# Nanobody design review: an AlpA family transcriptional regulator

The target, an AlpA family transcriptional regulator from Comamonadaceae (possibly one domain of it): MLGFWFFVAINQDFAMNPAQAPAQQFQDSLLRVPTITERMGVSRSYWWKGVKEGRFPAGIKLSTRVTVWRASEIDSLIANFGK

The starting nanobody: QVQLVESGGGLVQPGGSLRLSCAASGSSISLYNHGWYRQAPGKQRELVAHIARSGYIVYADSVKGRFTISRDNAKNTVYLQMNSLKPEDTAVYYCNEIRGGSPGYFGGREDDYLSWGQGTQVTVSS

The site comprises target helix residues T37–M40, S45, Y46, K49, D75, I78 and A79, and loop residues G41–S43 and F81–K83. Initially, the binder's N33, H50, S54 and Y56 hydrogen-bond around target E38 and R39, its framework covers target I78–G82, and CDR3 meets target G41, S43, Y46 and F81.

Nothing here is measured in a lab: both the structures and the effect of each mutation come from computational prediction. Numbering is sequential along each chain, not by an antibody scheme. Each step mutates the incumbent, the best binder so far, and is compared with it.

## Step 1: R53G

R53G, in CDR2, makes predicted affinity fall sharply, and the starting design stays. The arginine has no persistent target contact, yet the variant cannot be docked reliably. Glycine may loosen the loop or remove a helpful charge near target E38.

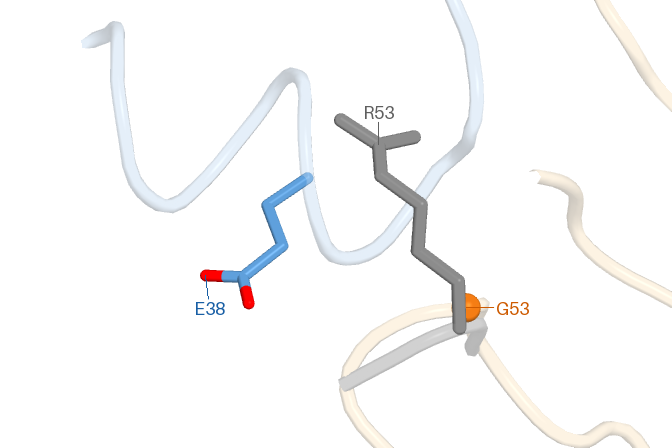
R53G is overlaid on the earlier pose near target E38, with the old side chain gray, the new one orange and the target blue. Throughout, dashed lines are the polar contacts of just the one model drawn; only those that persist from model to model count as bonds in the text.

## Step 2: I98S and Y113V

With I98S and Y113V in CDR3, predicted affinity falls steeply, and both are dropped. I98 lies against target G41 and F81, and Y113 against target Y46; the variant has no dependable placement. Lost nonpolar surface is a possible cause, but the mutations cannot be judged separately.

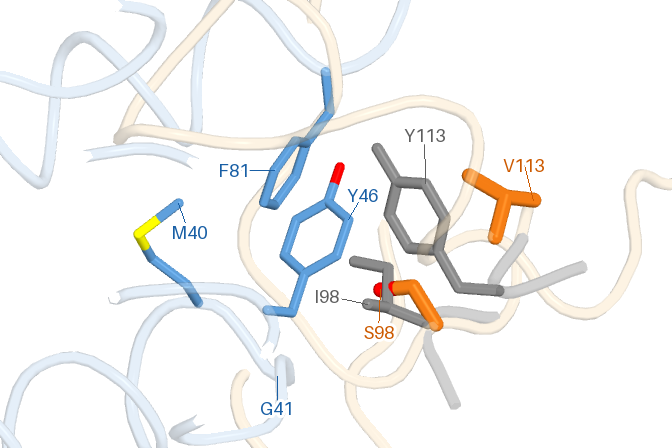
I98S and Y113V are overlaid on the earlier pose with target M40, G41, Y46 and F81.

## Step 3: Y113H

Y113H alone brings a large rise in predicted affinity and becomes the incumbent. Histidine gives up the contact with target Y46, and the binder resettles. Its N33 trades the target's E38 and R39 backbone for that of M40, Y37 bonds to the target's G82 backbone, and R53 replaces N33 against target G41. The benefit appears indirect, perhaps because the smaller ring permits a better overall fit.

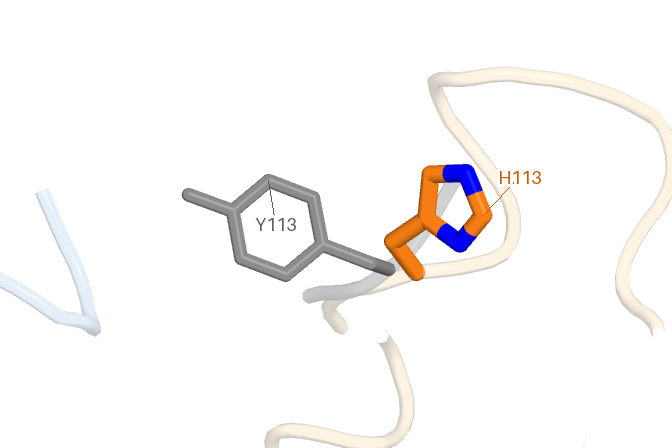
Y113H is shown with the old binder laid onto the new pose and no target residue close enough to draw.

## Step 4: S54T

Predicted affinity falls heavily with S54T in CDR2, so serine stays. Both residues touch target E38 and bond to its backbone, and binder R53 and W116 even gain contacts. The contacts do not explain the loss, though threonine's branching could strain the loop.

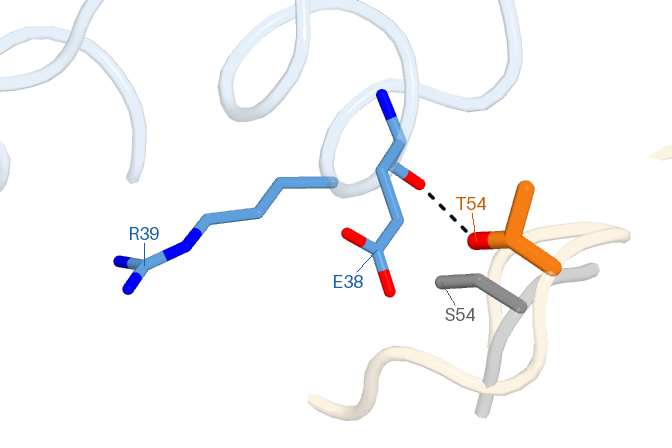
S54T is shown beside target E38 and R39.

## Step 5: G108A

G108A, in CDR3, is set aside because predicted affinity falls. Neither residue maintains contact with the target. The loop may need a backbone shape that glycine adopts more easily.

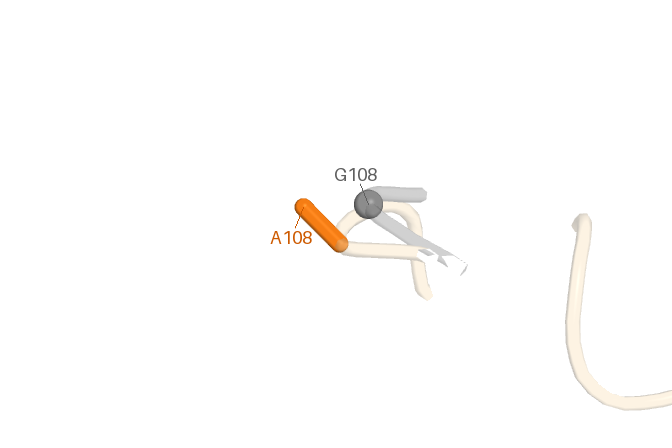
G108A is shown with no target residue close enough to draw.

## Step 6: I98R

I98R causes a large fall in predicted affinity, leaving the incumbent unchanged. Isoleucine touches target F81 and G82, whereas arginine keeps only F81. Binder N33 gains a bond to the target's G41 backbone, but this pose seems to accommodate the longer, charged side chain poorly.

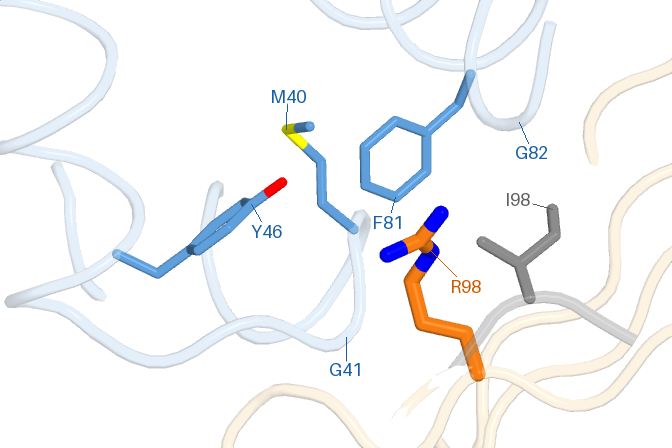
I98R is shown with target M40, G41, Y46, F81 and G82.

## Step 7: N33E

For N33E, in CDR1, predicted affinity falls sharply, and asparagine is retained. Its amide bonds to the target's M40 backbone, while the glutamate variant finds no reliable pose. A carboxylate cannot donate hydrogen bonds and would be poorly suited to facing backbone carbonyls.

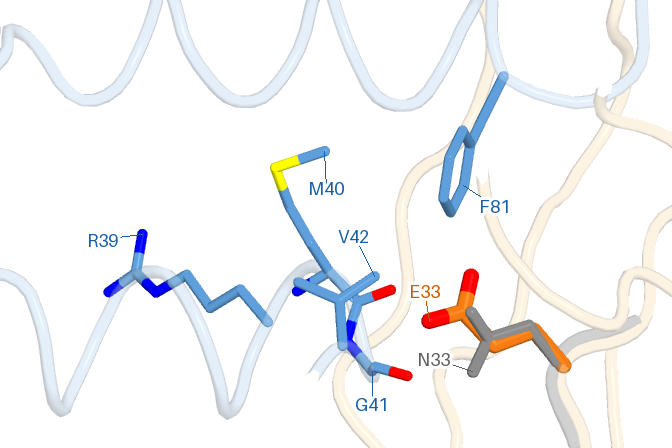
N33E is overlaid on the earlier pose with target R39–V42 and F81.

## Step 8: G101D

G101D, in CDR3, is rejected after a steep fall in predicted affinity. Glycine pairs backbone to backbone with target S43; aspartate bonds to both that residue's backbone and its side chain. The binder moves, and its R53 and Y105 gain contacts, but Y37 loses its bond to target G82, I98 leaves G82, and P103 leaves target V42. The local gains apparently cost too much elsewhere.

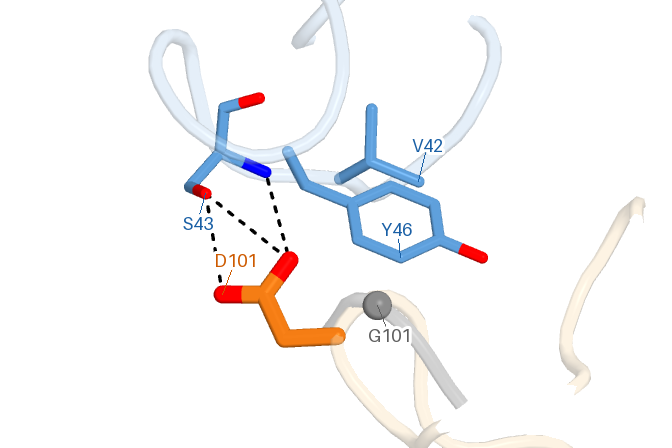
G101D is shown with target V42, S43 and Y46.

## Step 9: I29V

Predicted affinity falls a long way with I29V in CDR1, which is discarded. Neither residue holds a target contact, but the binder repositions. Its P103 reaches target Y46, while R53 leaves target G41, S54 loses its bond to target E38, and I98 leaves target G82. Isoleucine may support the loops from within.

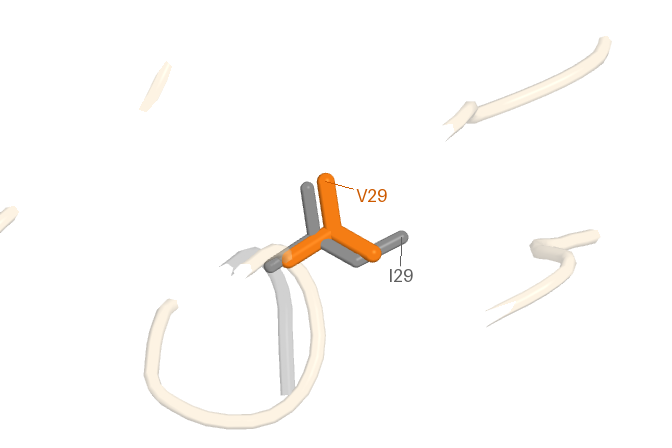
I29V is shown with the old binder laid onto the new pose and no target residue close enough to draw.

## Step 10: A52S and I98R

Combining A52S in CDR2 with I98R makes predicted affinity fall sharply, and neither is kept. In the incumbent, A52 grazes target E38 and R39, and I98 meets target F81 and G82. The variant cannot be placed with confidence, so serine does not rescue the arginine here.

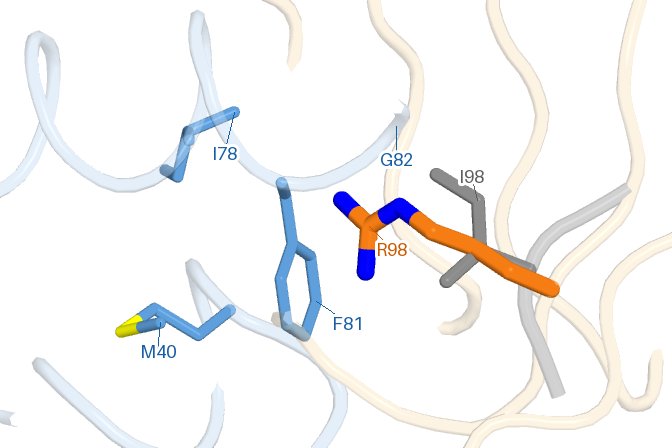
I98R is overlaid on the earlier pose with target M40, I78, F81 and G82.

## Step 11: A52S and F106G

With A52S and the CDR3 mutation F106G, predicted affinity rises, and both enter the incumbent. Serine sits against target E38 and R39 and hydrogen-bonds to E38, which alanine's methyl cannot do. Position 106 has no lasting target contact before or after.

In the adjusted pose, binder N33 returns from the target's M40 backbone to E38 and R39, Y37 exchanges its bond to target G82 for contact with F81, and R53 leaves target G41. The new serine bond and a freer CDR3 could both contribute.

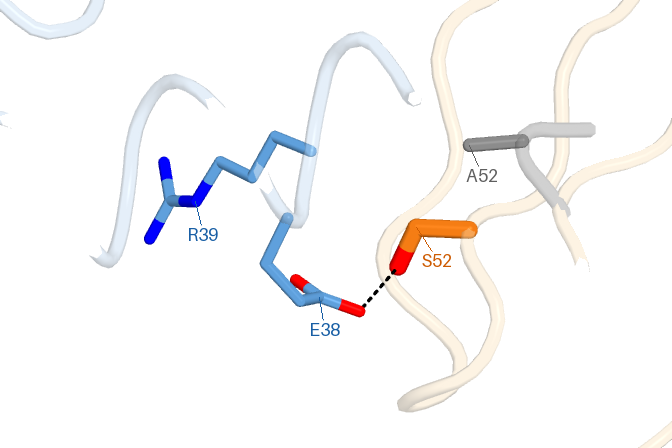
A52S is shown beside target E38 and R39.

## Step 12: N33D

N33D produces a large fall in predicted affinity and is dropped. Asparagine bonds to the target's E38 and R39 backbone; with aspartate, no trustworthy pose emerges. Because aspartate is nearly the same size, both acidic substitutions point to charge or the missing donor as the likely problem.

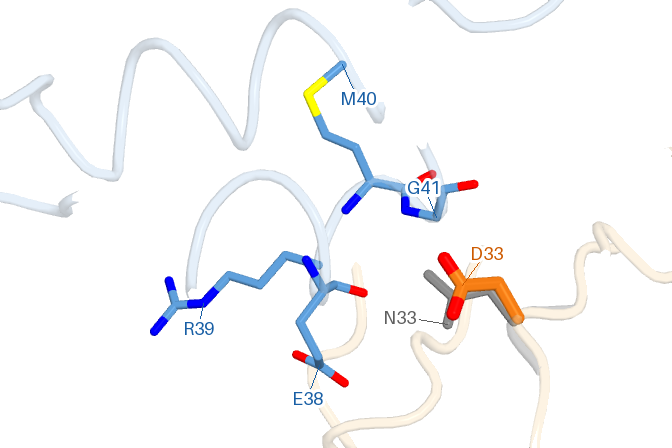
N33D is overlaid on the earlier pose with target E38–G41.

## Step 13: S52G

Predicted affinity falls with S52G, so serine remains. Glycine loses the bond to target E38 and the contact with R39. As the binder moves, its G100 and W116 gain contacts, but H50 leaves target F81 and S54 loses a backbone bond to target E38. Serine seems to help anchor CDR2.

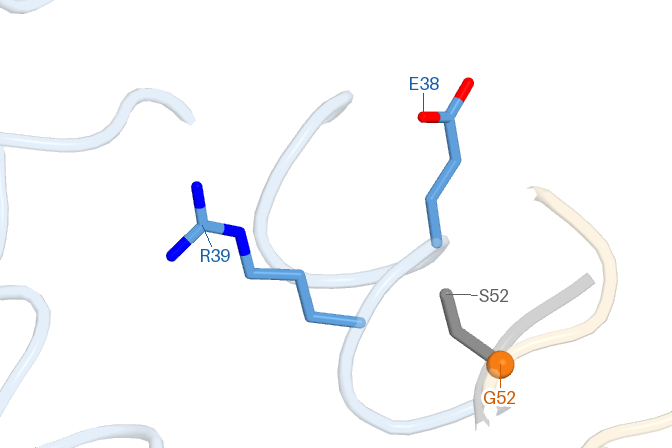
S52G is shown beside target E38 and R39.

## Step 14: I98R

On the current background, I98R makes predicted affinity rise and is carried forward. Isoleucine now touches only target G41, while arginine reaches F81 too, plausibly using its long aliphatic stem. Binder G100 gains backbone pairing with target G41 and V42, and G101 with V42.

This variant differs from that of step 10 only by F106G. Removing the phenylalanine may let CDR3 arrange itself around the arginine.

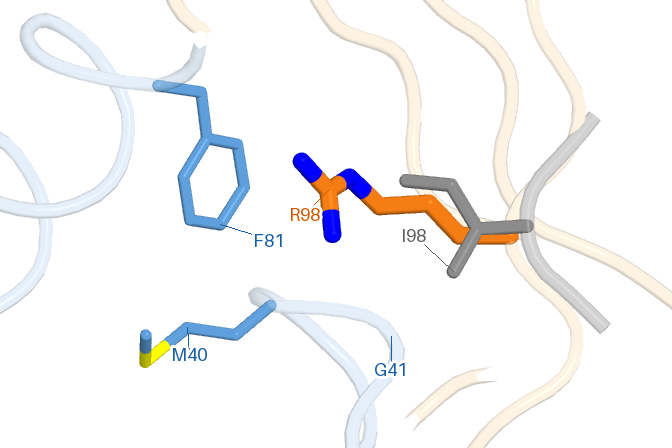
I98R is shown with target M40, G41 and F81.

## Step 15: S52H

S52H is not kept, as predicted affinity falls steeply. Serine fits against target E38 and R39, bonding to E38, whereas the histidine variant has no credible docking. The ring is probably too bulky for this space.

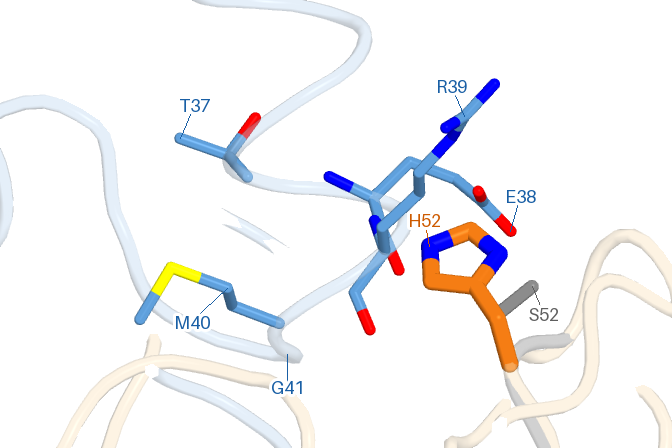
S52H is overlaid on the earlier pose with target T37–G41.

## Step 16: S52P

A large fall in predicted affinity follows S52P, and the incumbent stands. Proline loses serine's contacts with target E38 and R39. In the altered pose, binder R53 swaps its backbone bond to target E38 for a salt bridge, and W116 reaches target G82, but N33 leaves target G41 and H50 leaves F81. Proline lacks the hydroxyl and may also distort CDR2.

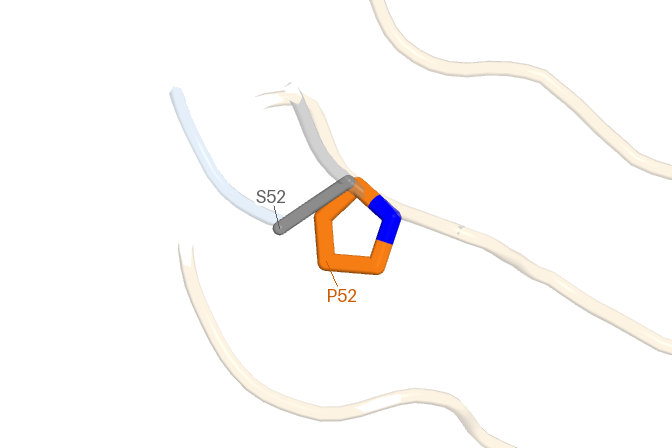
S52P is shown with the old binder laid onto the new pose and no target residue close enough to draw.

## Step 17: Y56I

With Y56I in CDR2, predicted affinity falls sharply, and tyrosine is retained. Tyrosine touches and hydrogen-bonds to target R39 and D75; isoleucine merely rests against target E38 and R39. The binder slides, its N33 switching backbone partners to target M40 and G41, and its Y37 trading target F81 for a bond to I78. Nonpolar contact alone seems unable to replace the ring and hydroxyl.

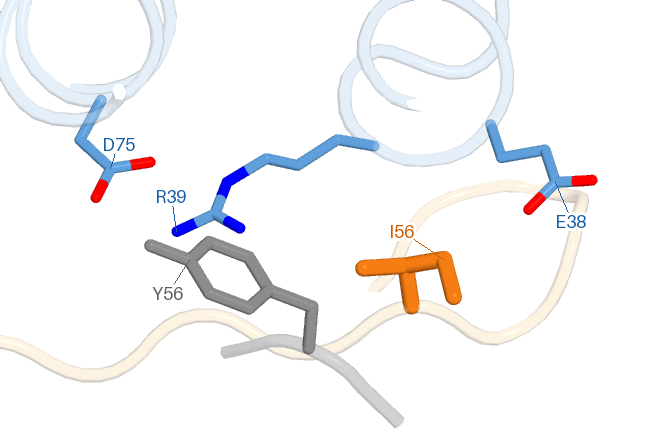
Y56I is shown with target E38, R39 and D75.

## The resulting design

The best design is that of step 14, carrying A52S, I98R, F106G and Y113H. Its modelled interface is confident, and its predicted affinity is far above the start.

Its sequence: QVQLVESGGGLVQPGGSLRLSCAASGSSISLYNHGWYRQAPGKQRELVAHISRSGYIVYADSVKGRFTISRDNAKNTVYLQMNSLKPEDTAVYYCNERRGGSPGYGGGREDDHLSWGQGTQVTVSS

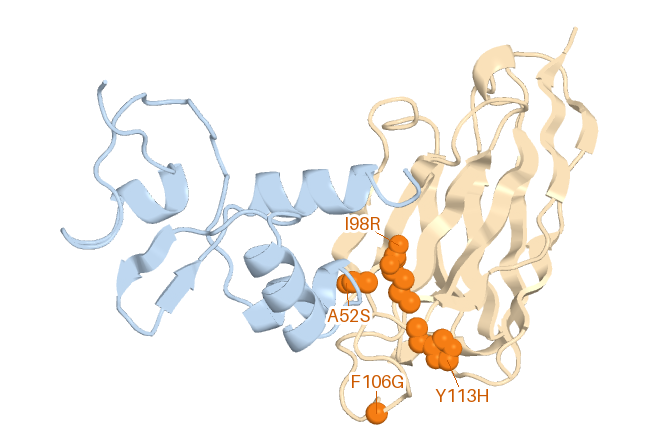
The final complex shows the target in pale blue, the binder in pale orange and the side chains changed from the start as orange spheres.

## What this target wants

Around target E38, R39 and D75, the predictions favor precisely sized hydrogen-bonding groups: a neutral amide at binder position 33, serines at 52 and 54, and tyrosine at 56. Binder H50 also bonds to the R39 backbone and joins Y37, L47 and V58 in covering target I78–G82, although these four are untested by mutation.

Along target G41 and V42, the models favor backbone pairing through binder G100 and G101, with E110 reaching target S45 and D112 touching V42. Arginine at binder position 98 spans target G41 and F81, but is favored only in the background containing F106G. Histidine is preferred to tyrosine at 113.

The predictions argue against acids at binder positions 33 and 101, glycine, histidine or proline at 52, threonine at 54 and isoleucine at 56. They also favor keeping I29, R53 and G108, whose replacement lowers predicted affinity even when they make no persistent contact with the target.